# Substitutions in an antibody Fv against a DUF1934 protein

The target is a DUF1934 domain-containing protein from Bacillota.

Target sequence: MAEHVQITVRSTSRFGGQEDQLIFRGTGTLEKLPEGWHLRYEAANEADGSAIVSDVKLETATHRAVVINEADSGGYGLLLDPKTPTATRIDGGDGGSLTLNVVTQEVAWQLSRQGHGFITLAYTLLIGTQPLSVLRVELTLTKEENRT

Starting Fv, numbered sequentially along each chain: VH: EVQLQESGPSLVKPSQTLSLTCSVTGDVSDEDAWSWIRKFPGNKLEYMGYIDHEGETRYHPSLKSRISITRDTSKNQYYLQLNSVTTEDTATYYCASYKLDVWGAGTTVTVSS VL: DIVLTQSPATLSVTPGDSVSLSCRASQSIYPLLHWYQQKSHESPRLLIKYIAELMSGIPSRFSGSGSGTDFTLSINSVETEDFGMYFCQQSYRFPLTFGGGTKLEIK

All structures here are computed, and every gain, loss or retention of binding is a prediction rather than a measurement.

## Round 1

The substitution is light p.Pro31Phe, in CDR-L1. The starting Fv cannot be placed reliably on the target, so the proline has no contacts we can assign. With p.Pro31Phe, predicted binding improves greatly, and this variant becomes the template.

The phenylalanine lies against target Val66, Gly77, Leu78 and Leu79, a nonpolar patch of β-strand. Glycine has no side chain, so it probably leaves a hollow where a ring can settle beside the valine and leucine. Proline has little reach for such a site.

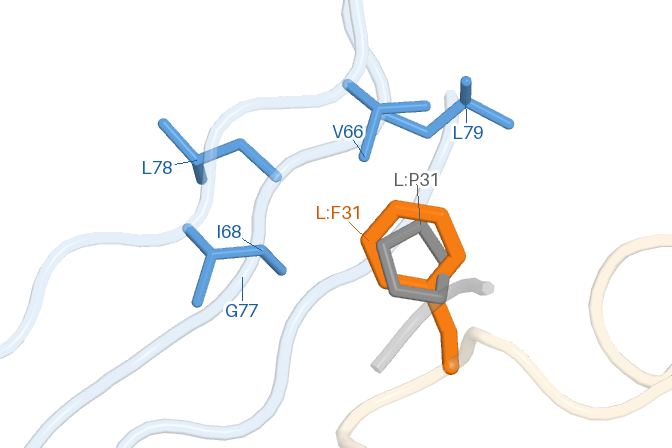
Light p.Pro31Phe beside target Val66, Ile68, Gly77, Leu78 and Leu79, with the old side chain gray, the new one orange and the target's residues blue. Only one of the repeated predictions is pictured each time, with dashes for its possible hydrogen bonds; the text counts only contacts that most of the models share.

## Round 2

This round combines heavy p.Asp52Glu with light p.Tyr30Glu + p.Tyr50Ile. Heavy Asp52, in CDR-H2, hydrogen bonds to the backbone of target Met1 and sits near the like charge of target Glu31. Light Tyr30, in CDR-L1, covers target Ile68, Gly75 and Tyr76 and hydrogen bonds to Glu70. Light Tyr50, in CDR-L2, hydrogen bonds to target Glu59 and rests against it, Arg64, Val66 and Leu79.

Predicted affinity falls far below the template's, and the variant is dropped. No dependable binding mode remains. Removing both aromatic rings and putting an acid near target Glu70 are plausible causes, but we cannot divide the blame among simultaneous changes.

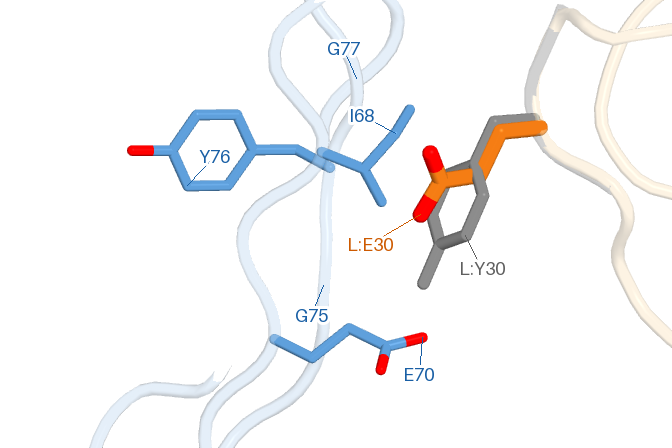
Light p.Tyr30Glu, laid onto the template's pose, with target Ile68, Glu70, Gly75, Tyr76 and Gly77.

## Round 3

Light p.Tyr30Ser alone replaces the tyrosine that spans target Ile68, Gly75 and Tyr76 and bonds to Glu70. The Fv's computed affinity decreases sharply relative to the template, which stays unchanged.

The model cannot settle on an orientation for this variant. Serine keeps a hydroxyl, but is presumably too short to reach the glutamate or cover the strand surface beneath the ring.

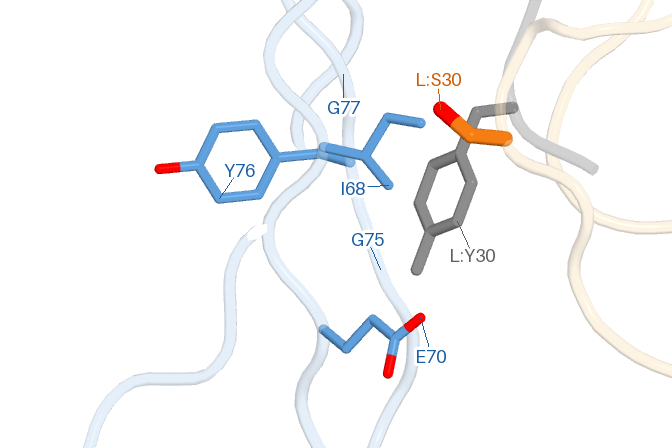
Light p.Tyr30Ser with target Ile68, Glu70, Gly75, Tyr76 and Gly77.

## Round 4

Light p.Phe31Ser exchanges the ring lying over target Val66, Gly77, Leu78 and Leu79 for a small polar group. The calculation suggests much poorer binding, so Phe31 stays.

Again the complex has no trustworthy arrangement. Both proline and serine leave the Fv without a defined placement, which argues that this patch calls for a large hydrophobic side chain.

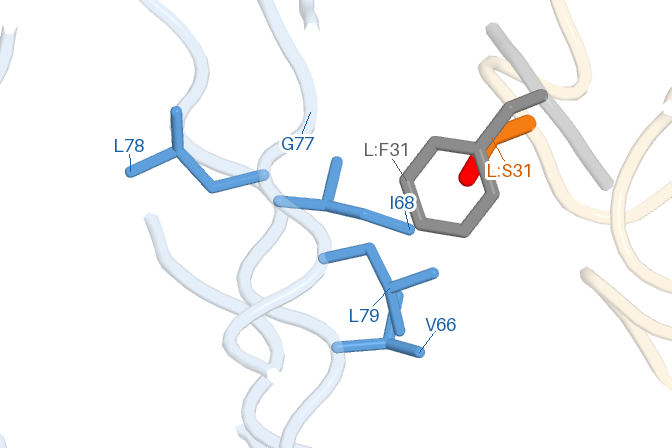
Light p.Phe31Ser with target Val66, Ile68, Gly77, Leu78 and Leu79.

## Round 5

Light p.Tyr50Leu replaces the tyrosine that bonds to target Glu59 and leans on Arg64, Val66 and Leu79. With this substitution, modelled binding weakens greatly, and the template is kept.

The leucine only grazes target Arg64, and light Lys49, in the framework, now sits near that same positive charge. Tyrosine seems suited to this mixed surface because it offers a broad face to the nonpolar atoms and a hydroxyl to the carboxylate. Leucine supplies neither.

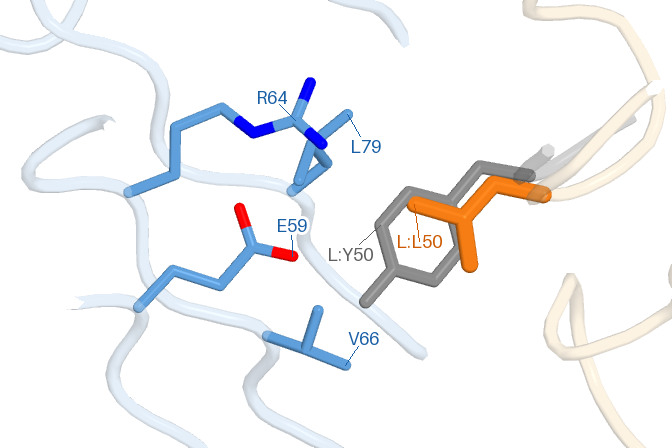
Light p.Tyr50Leu with target Glu59, Arg64, Val66 and Leu79.

## Round 6

Next come heavy p.Tyr98Gly + p.Lys99Val and light p.Leu32Tyr. In CDR-H3, heavy Tyr98 lies along target Leu33, Pro34 and Glu35, and heavy Lys99 touches Glu35. Light Leu32, in CDR-L1, meets target Ile68.

Expected affinity is greatly diminished against the template, and none of these is carried forward. The variant has no reliable docked position. Glycine removes a whole ring from the heavy-chain contact, while tyrosine may crowd the light-chain one, but no single substitution is isolated here.

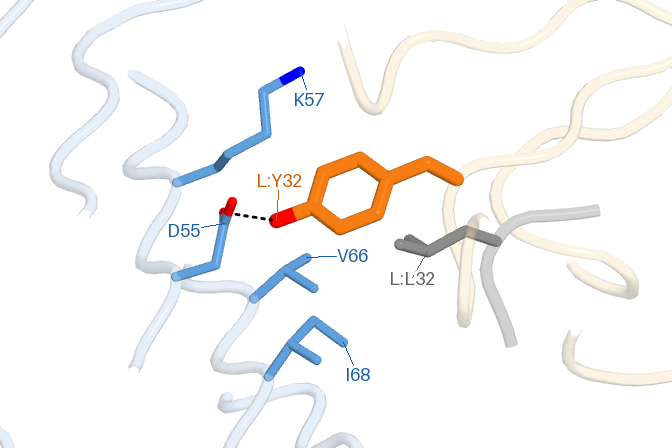
Light p.Leu32Tyr with target Asp55, Lys57, Val66 and Ile68.

## Round 7

Heavy p.Tyr98Ile changes only the residue lying along target Leu33, Pro34 and Glu35. Predicted affinity decreases with the template as reference, so Tyr98 is retained.

Isoleucine holds on to target Pro34 but loses its neighbors on either side, and the salt bridge from heavy Glu31 to target Arg113 also disappears. Hydrophobicity alone appears insufficient: a flat ring can follow this stretch of chain further than a compact, branched side chain can.

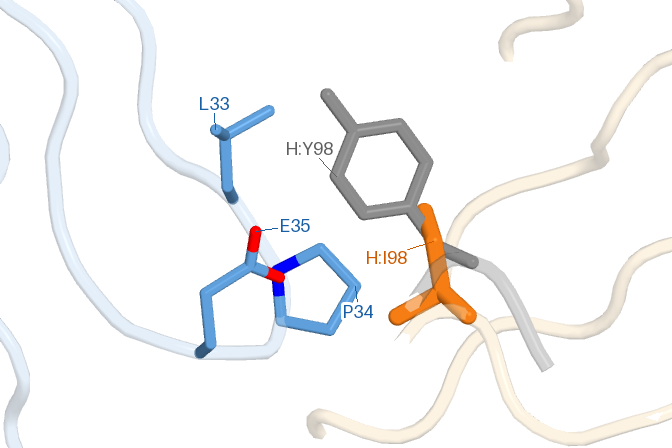
Heavy p.Tyr98Ile with target Leu33, Pro34 and Glu35.

## Round 8

Heavy p.Glu56Asp shortens a CDR-H2 acid that rests against target Met1. The model suggests better binding, and the variant becomes the template.

Aspartate touches the same methionine, so the contacts do not explain the gain. A shorter side chain may lose less freedom on binding, but that is conjecture.

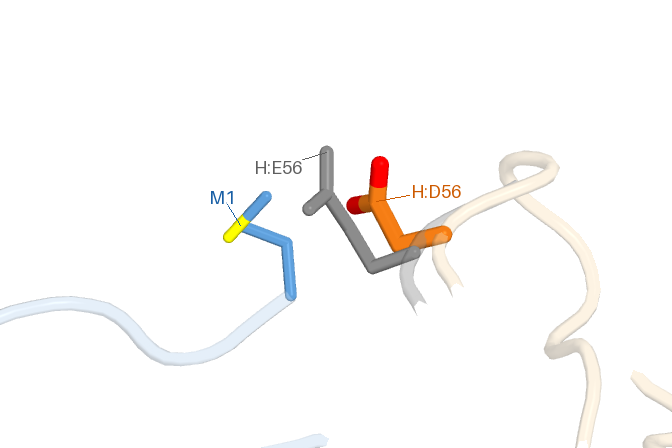
Heavy p.Glu56Asp with target Met1.

## Round 9

Light p.Glu53Tyr, in CDR-L2, replaces a glutamate that forms a salt bridge with target Arg64. With the tyrosine, computed binding weakens greatly, and Glu53 stays.

The ring finds target Leu79 and Thr86, but the ion pair is gone. The added surface apparently cannot make up for leaving the arginine without its acidic partner, particularly with light Lys49 in the vicinity.

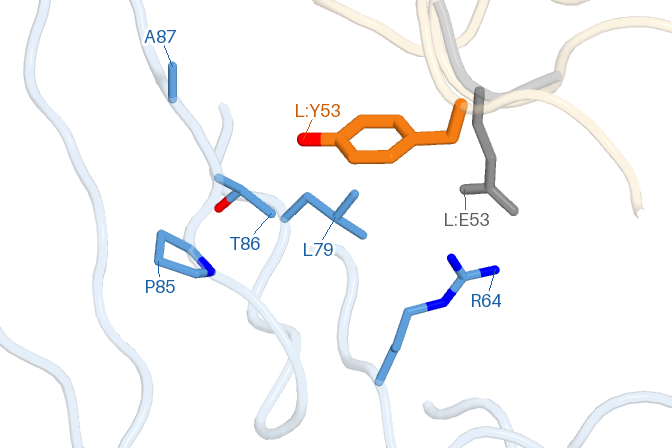
Light p.Glu53Tyr with target Arg64, Leu79, Pro85, Thr86 and Ala87.

## Round 10

This round joins heavy p.His53Asp + p.Glu54Asp, in CDR-H2, with light p.Ile51Ala, in CDR-L2. Heavy His53 lies against target Arg113 and hydrogen bonds to it, heavy Glu54 only brushes target Met1 and Arg113, and light Ile51 makes no consistent contact. Predicted affinity is improved over the template, and all three are carried forward.

Heavy Asp54 forms a salt bridge with target Arg113, which heavy Asp53 touches lightly. Light Ala51 stays clear of the target, and heavy Glu31 loses its bridges to target Lys32 and Arg113. Gathering short acids around the arginine is a reasonable explanation, although the gain belongs to the set as a whole.

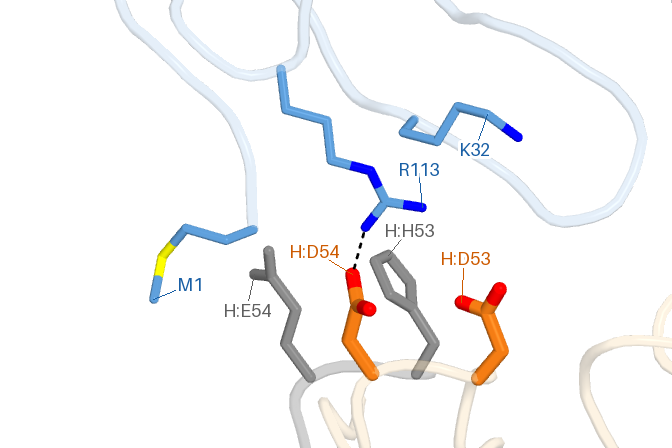
Heavy p.His53Asp + p.Glu54Asp with target Met1, Lys32 and Arg113.

## Round 11

Light p.Tyr50Leu returns on the current template, where the tyrosine still bonds to target Glu59 and contacts Arg64, Val66 and Leu79. Modelled affinity decreases, less steeply than in round 5, and the template stands.

Leucine keeps only target Leu79. Other contacts shift: heavy Tyr50 reaches target Pro34, light Leu32 reaches target Val66, and the backbone of light Tyr92 bonds to target Lys57. Meanwhile light Tyr30 lets go of target Glu70, and heavy Asp56 loses a hydrogen bond to the target Met1 backbone. The tyrosine at light 50 may therefore help seat the whole Fv.

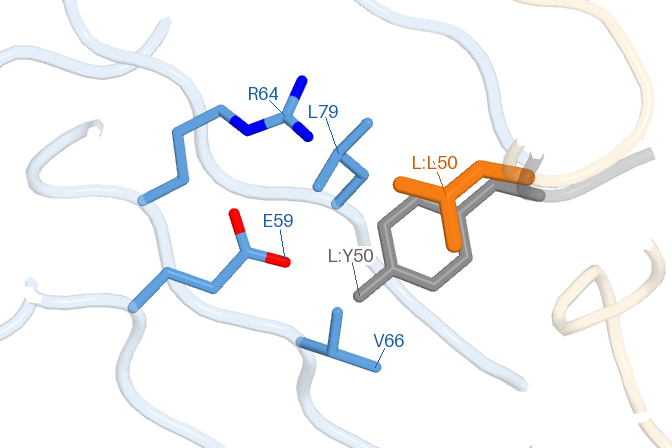
Light p.Tyr50Leu with target Glu59, Arg64, Val66 and Leu79.

## Round 12

Heavy p.Lys99Asn replaces the CDR-H3 lysine that rests against target Glu35. The prediction points to better binding, and this becomes the template.

Asparagine has no persistent contact of its own. Elsewhere, heavy Glu31 regains its bridge to target Lys32, and heavy Asp52 bonds to the target Met1 backbone while approaching the like charge of target Glu31. Light Tyr92 slips off target Ile68. The benefit looks indirect, with a shorter residue perhaps letting the heavy-chain loops settle differently.

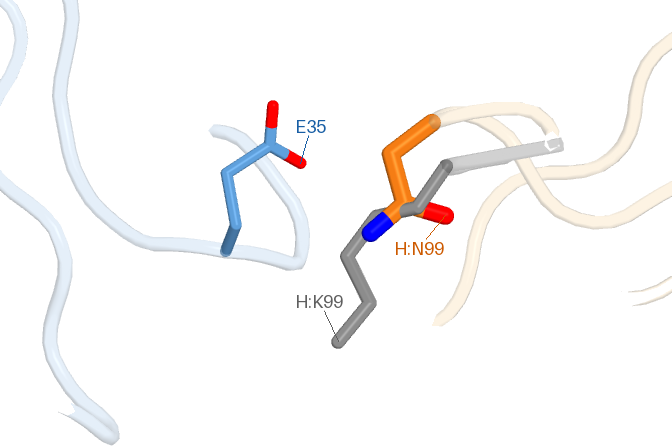
Heavy p.Lys99Asn with target Glu35.

## Round 13

Here heavy p.Ser29Asn, in CDR-H1, accompanies light p.Tyr92Leu + p.Phe94Lys, in CDR-L3. Light Tyr92 hydrogen bonds to target Glu70, while the other two have no regular partner on the target. With these substitutions, expected binding improves, and all three enter the template.

Light Leu92 trades the hydrogen bond for nonpolar contact with target Ile68, and light Tyr30 extends onto target Gly77. Heavy Asn29 and light Lys94 make no lasting contact. Closer packing around the isoleucine is the visible candidate, though the leucine is not tested alone.

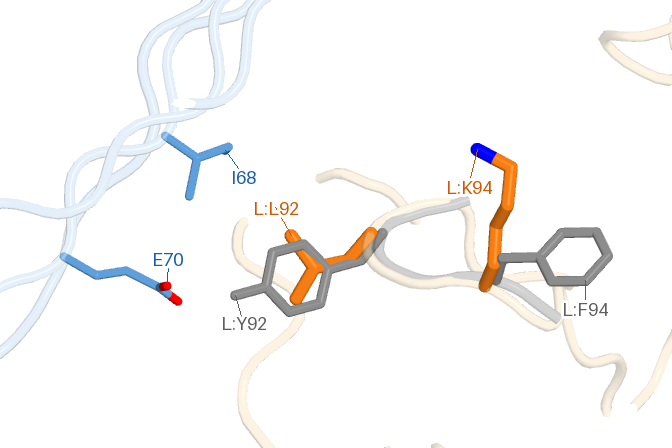
Light p.Tyr92Leu + p.Phe94Lys with target Ile68 and Glu70.

## Round 14

The substitutions are heavy p.Asp56Leu and light p.Tyr30Phe + p.Arg93Asn. Heavy Asp56 touches target Met1. Light Tyr30 covers target Ile68, Glu70 and Gly75 through Gly77, bonding to Glu70. Light Arg93, in CDR-L3, bridges target Asp55 and Glu70, close to the like charge of target Arg40.

Computed affinity drops far below the template's, and the set is discarded. Heavy Leu56 still meets the methionine, and light Phe30 keeps most of the ring contacts, but loses target Gly77 and the hydrogen bond. Light Asn93 no longer engages the target. Stripping polar partners from target Glu70 and Asp55 is the likely cost, though the individual shares are unknown.

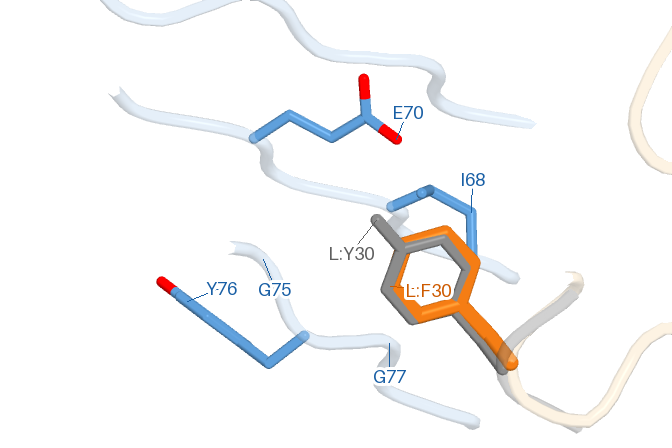
Light p.Tyr30Phe with target Ile68, Glu70, Gly75, Tyr76 and Gly77.

## Round 15

Heavy p.Asn99Asp adds a charge to a residue that, in this template, just skims target Glu35. Predicted affinity is essentially maintained, and the template keeps Asn99.

Aspartate makes no sustained contact. Since asparagine is preferred to lysine and aspartate does about as well, charge pairing with target Glu35 seems to matter little here.

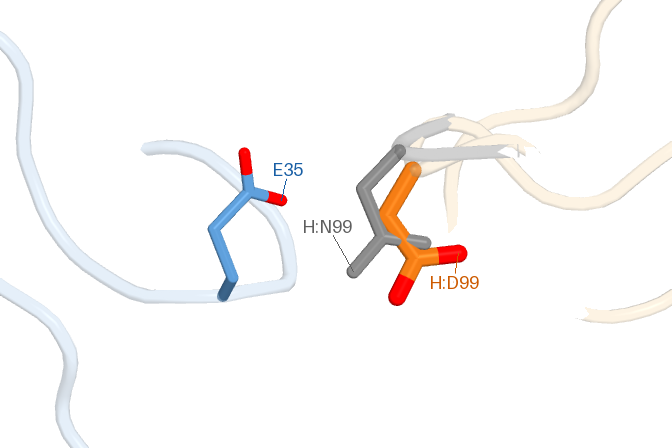
Heavy p.Asn99Asp with target Glu35.

## The final design

The best design is the round 13 template, carrying heavy p.Ser29Asn + p.His53Asp + p.Glu54Asp + p.Glu56Asp + p.Lys99Asn and light p.Pro31Phe + p.Ile51Ala + p.Tyr92Leu + p.Phe94Lys. It is predicted to bind far better than the starting Fv, with a confidently modelled interface.

Final sequence: VH: EVQLQESGPSLVKPSQTLSLTCSVTGDVNDEDAWSWIRKFPGNKLEYMGYIDDDGDTRYHPSLKSRISITRDTSKNQYYLQLNSVTTEDTATYYCASYNLDVWGAGTTVTVSS VL: DIVLTQSPATLSVTPGDSVSLSCRASQSIYFLLHWYQQKSHESPRLLIKYAAELMSGIPSRFSGSGSGTDFTLSINSVETEDFGMYFCQQSLRKPLTFGGGTKLEIK

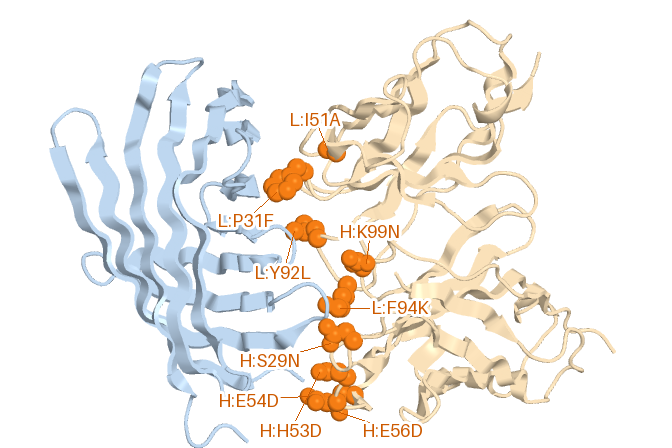
The final complex, with the target pale blue, the binder pale orange and the side chains that differ from the start as orange spheres.

## What this target wants

The predictions favor aromatic side chains over the target's strands: phenylalanine at light 31 on target Val66, Gly77, Leu78 and Leu79, flanked by tyrosines at light 30 and 50 that also hydrogen bond to target Glu70 and Glu59. Leucines at light 32 and 92 complete the cover of target Ile68, with less direct evidence.

Around this core, they favor matched charges, most clearly light Glu53 against target Arg64. The final model also pairs light Arg93 with target Asp55 and Glu70, and light Lys49 with target Glu59. On the heavy chain, the preference is for a ring at 98 along target Leu33 to Glu35, aspartates at 53 and 54 bridging target Arg113, aspartate at 56 beside target Met1, and a short polar residue at 99.

The changes to avoid, on these predictions, are shrinking the rings at light 30 and 31, making light 50 or heavy 98 aliphatic, and trading the salt bridge at light 53 for extra bulk.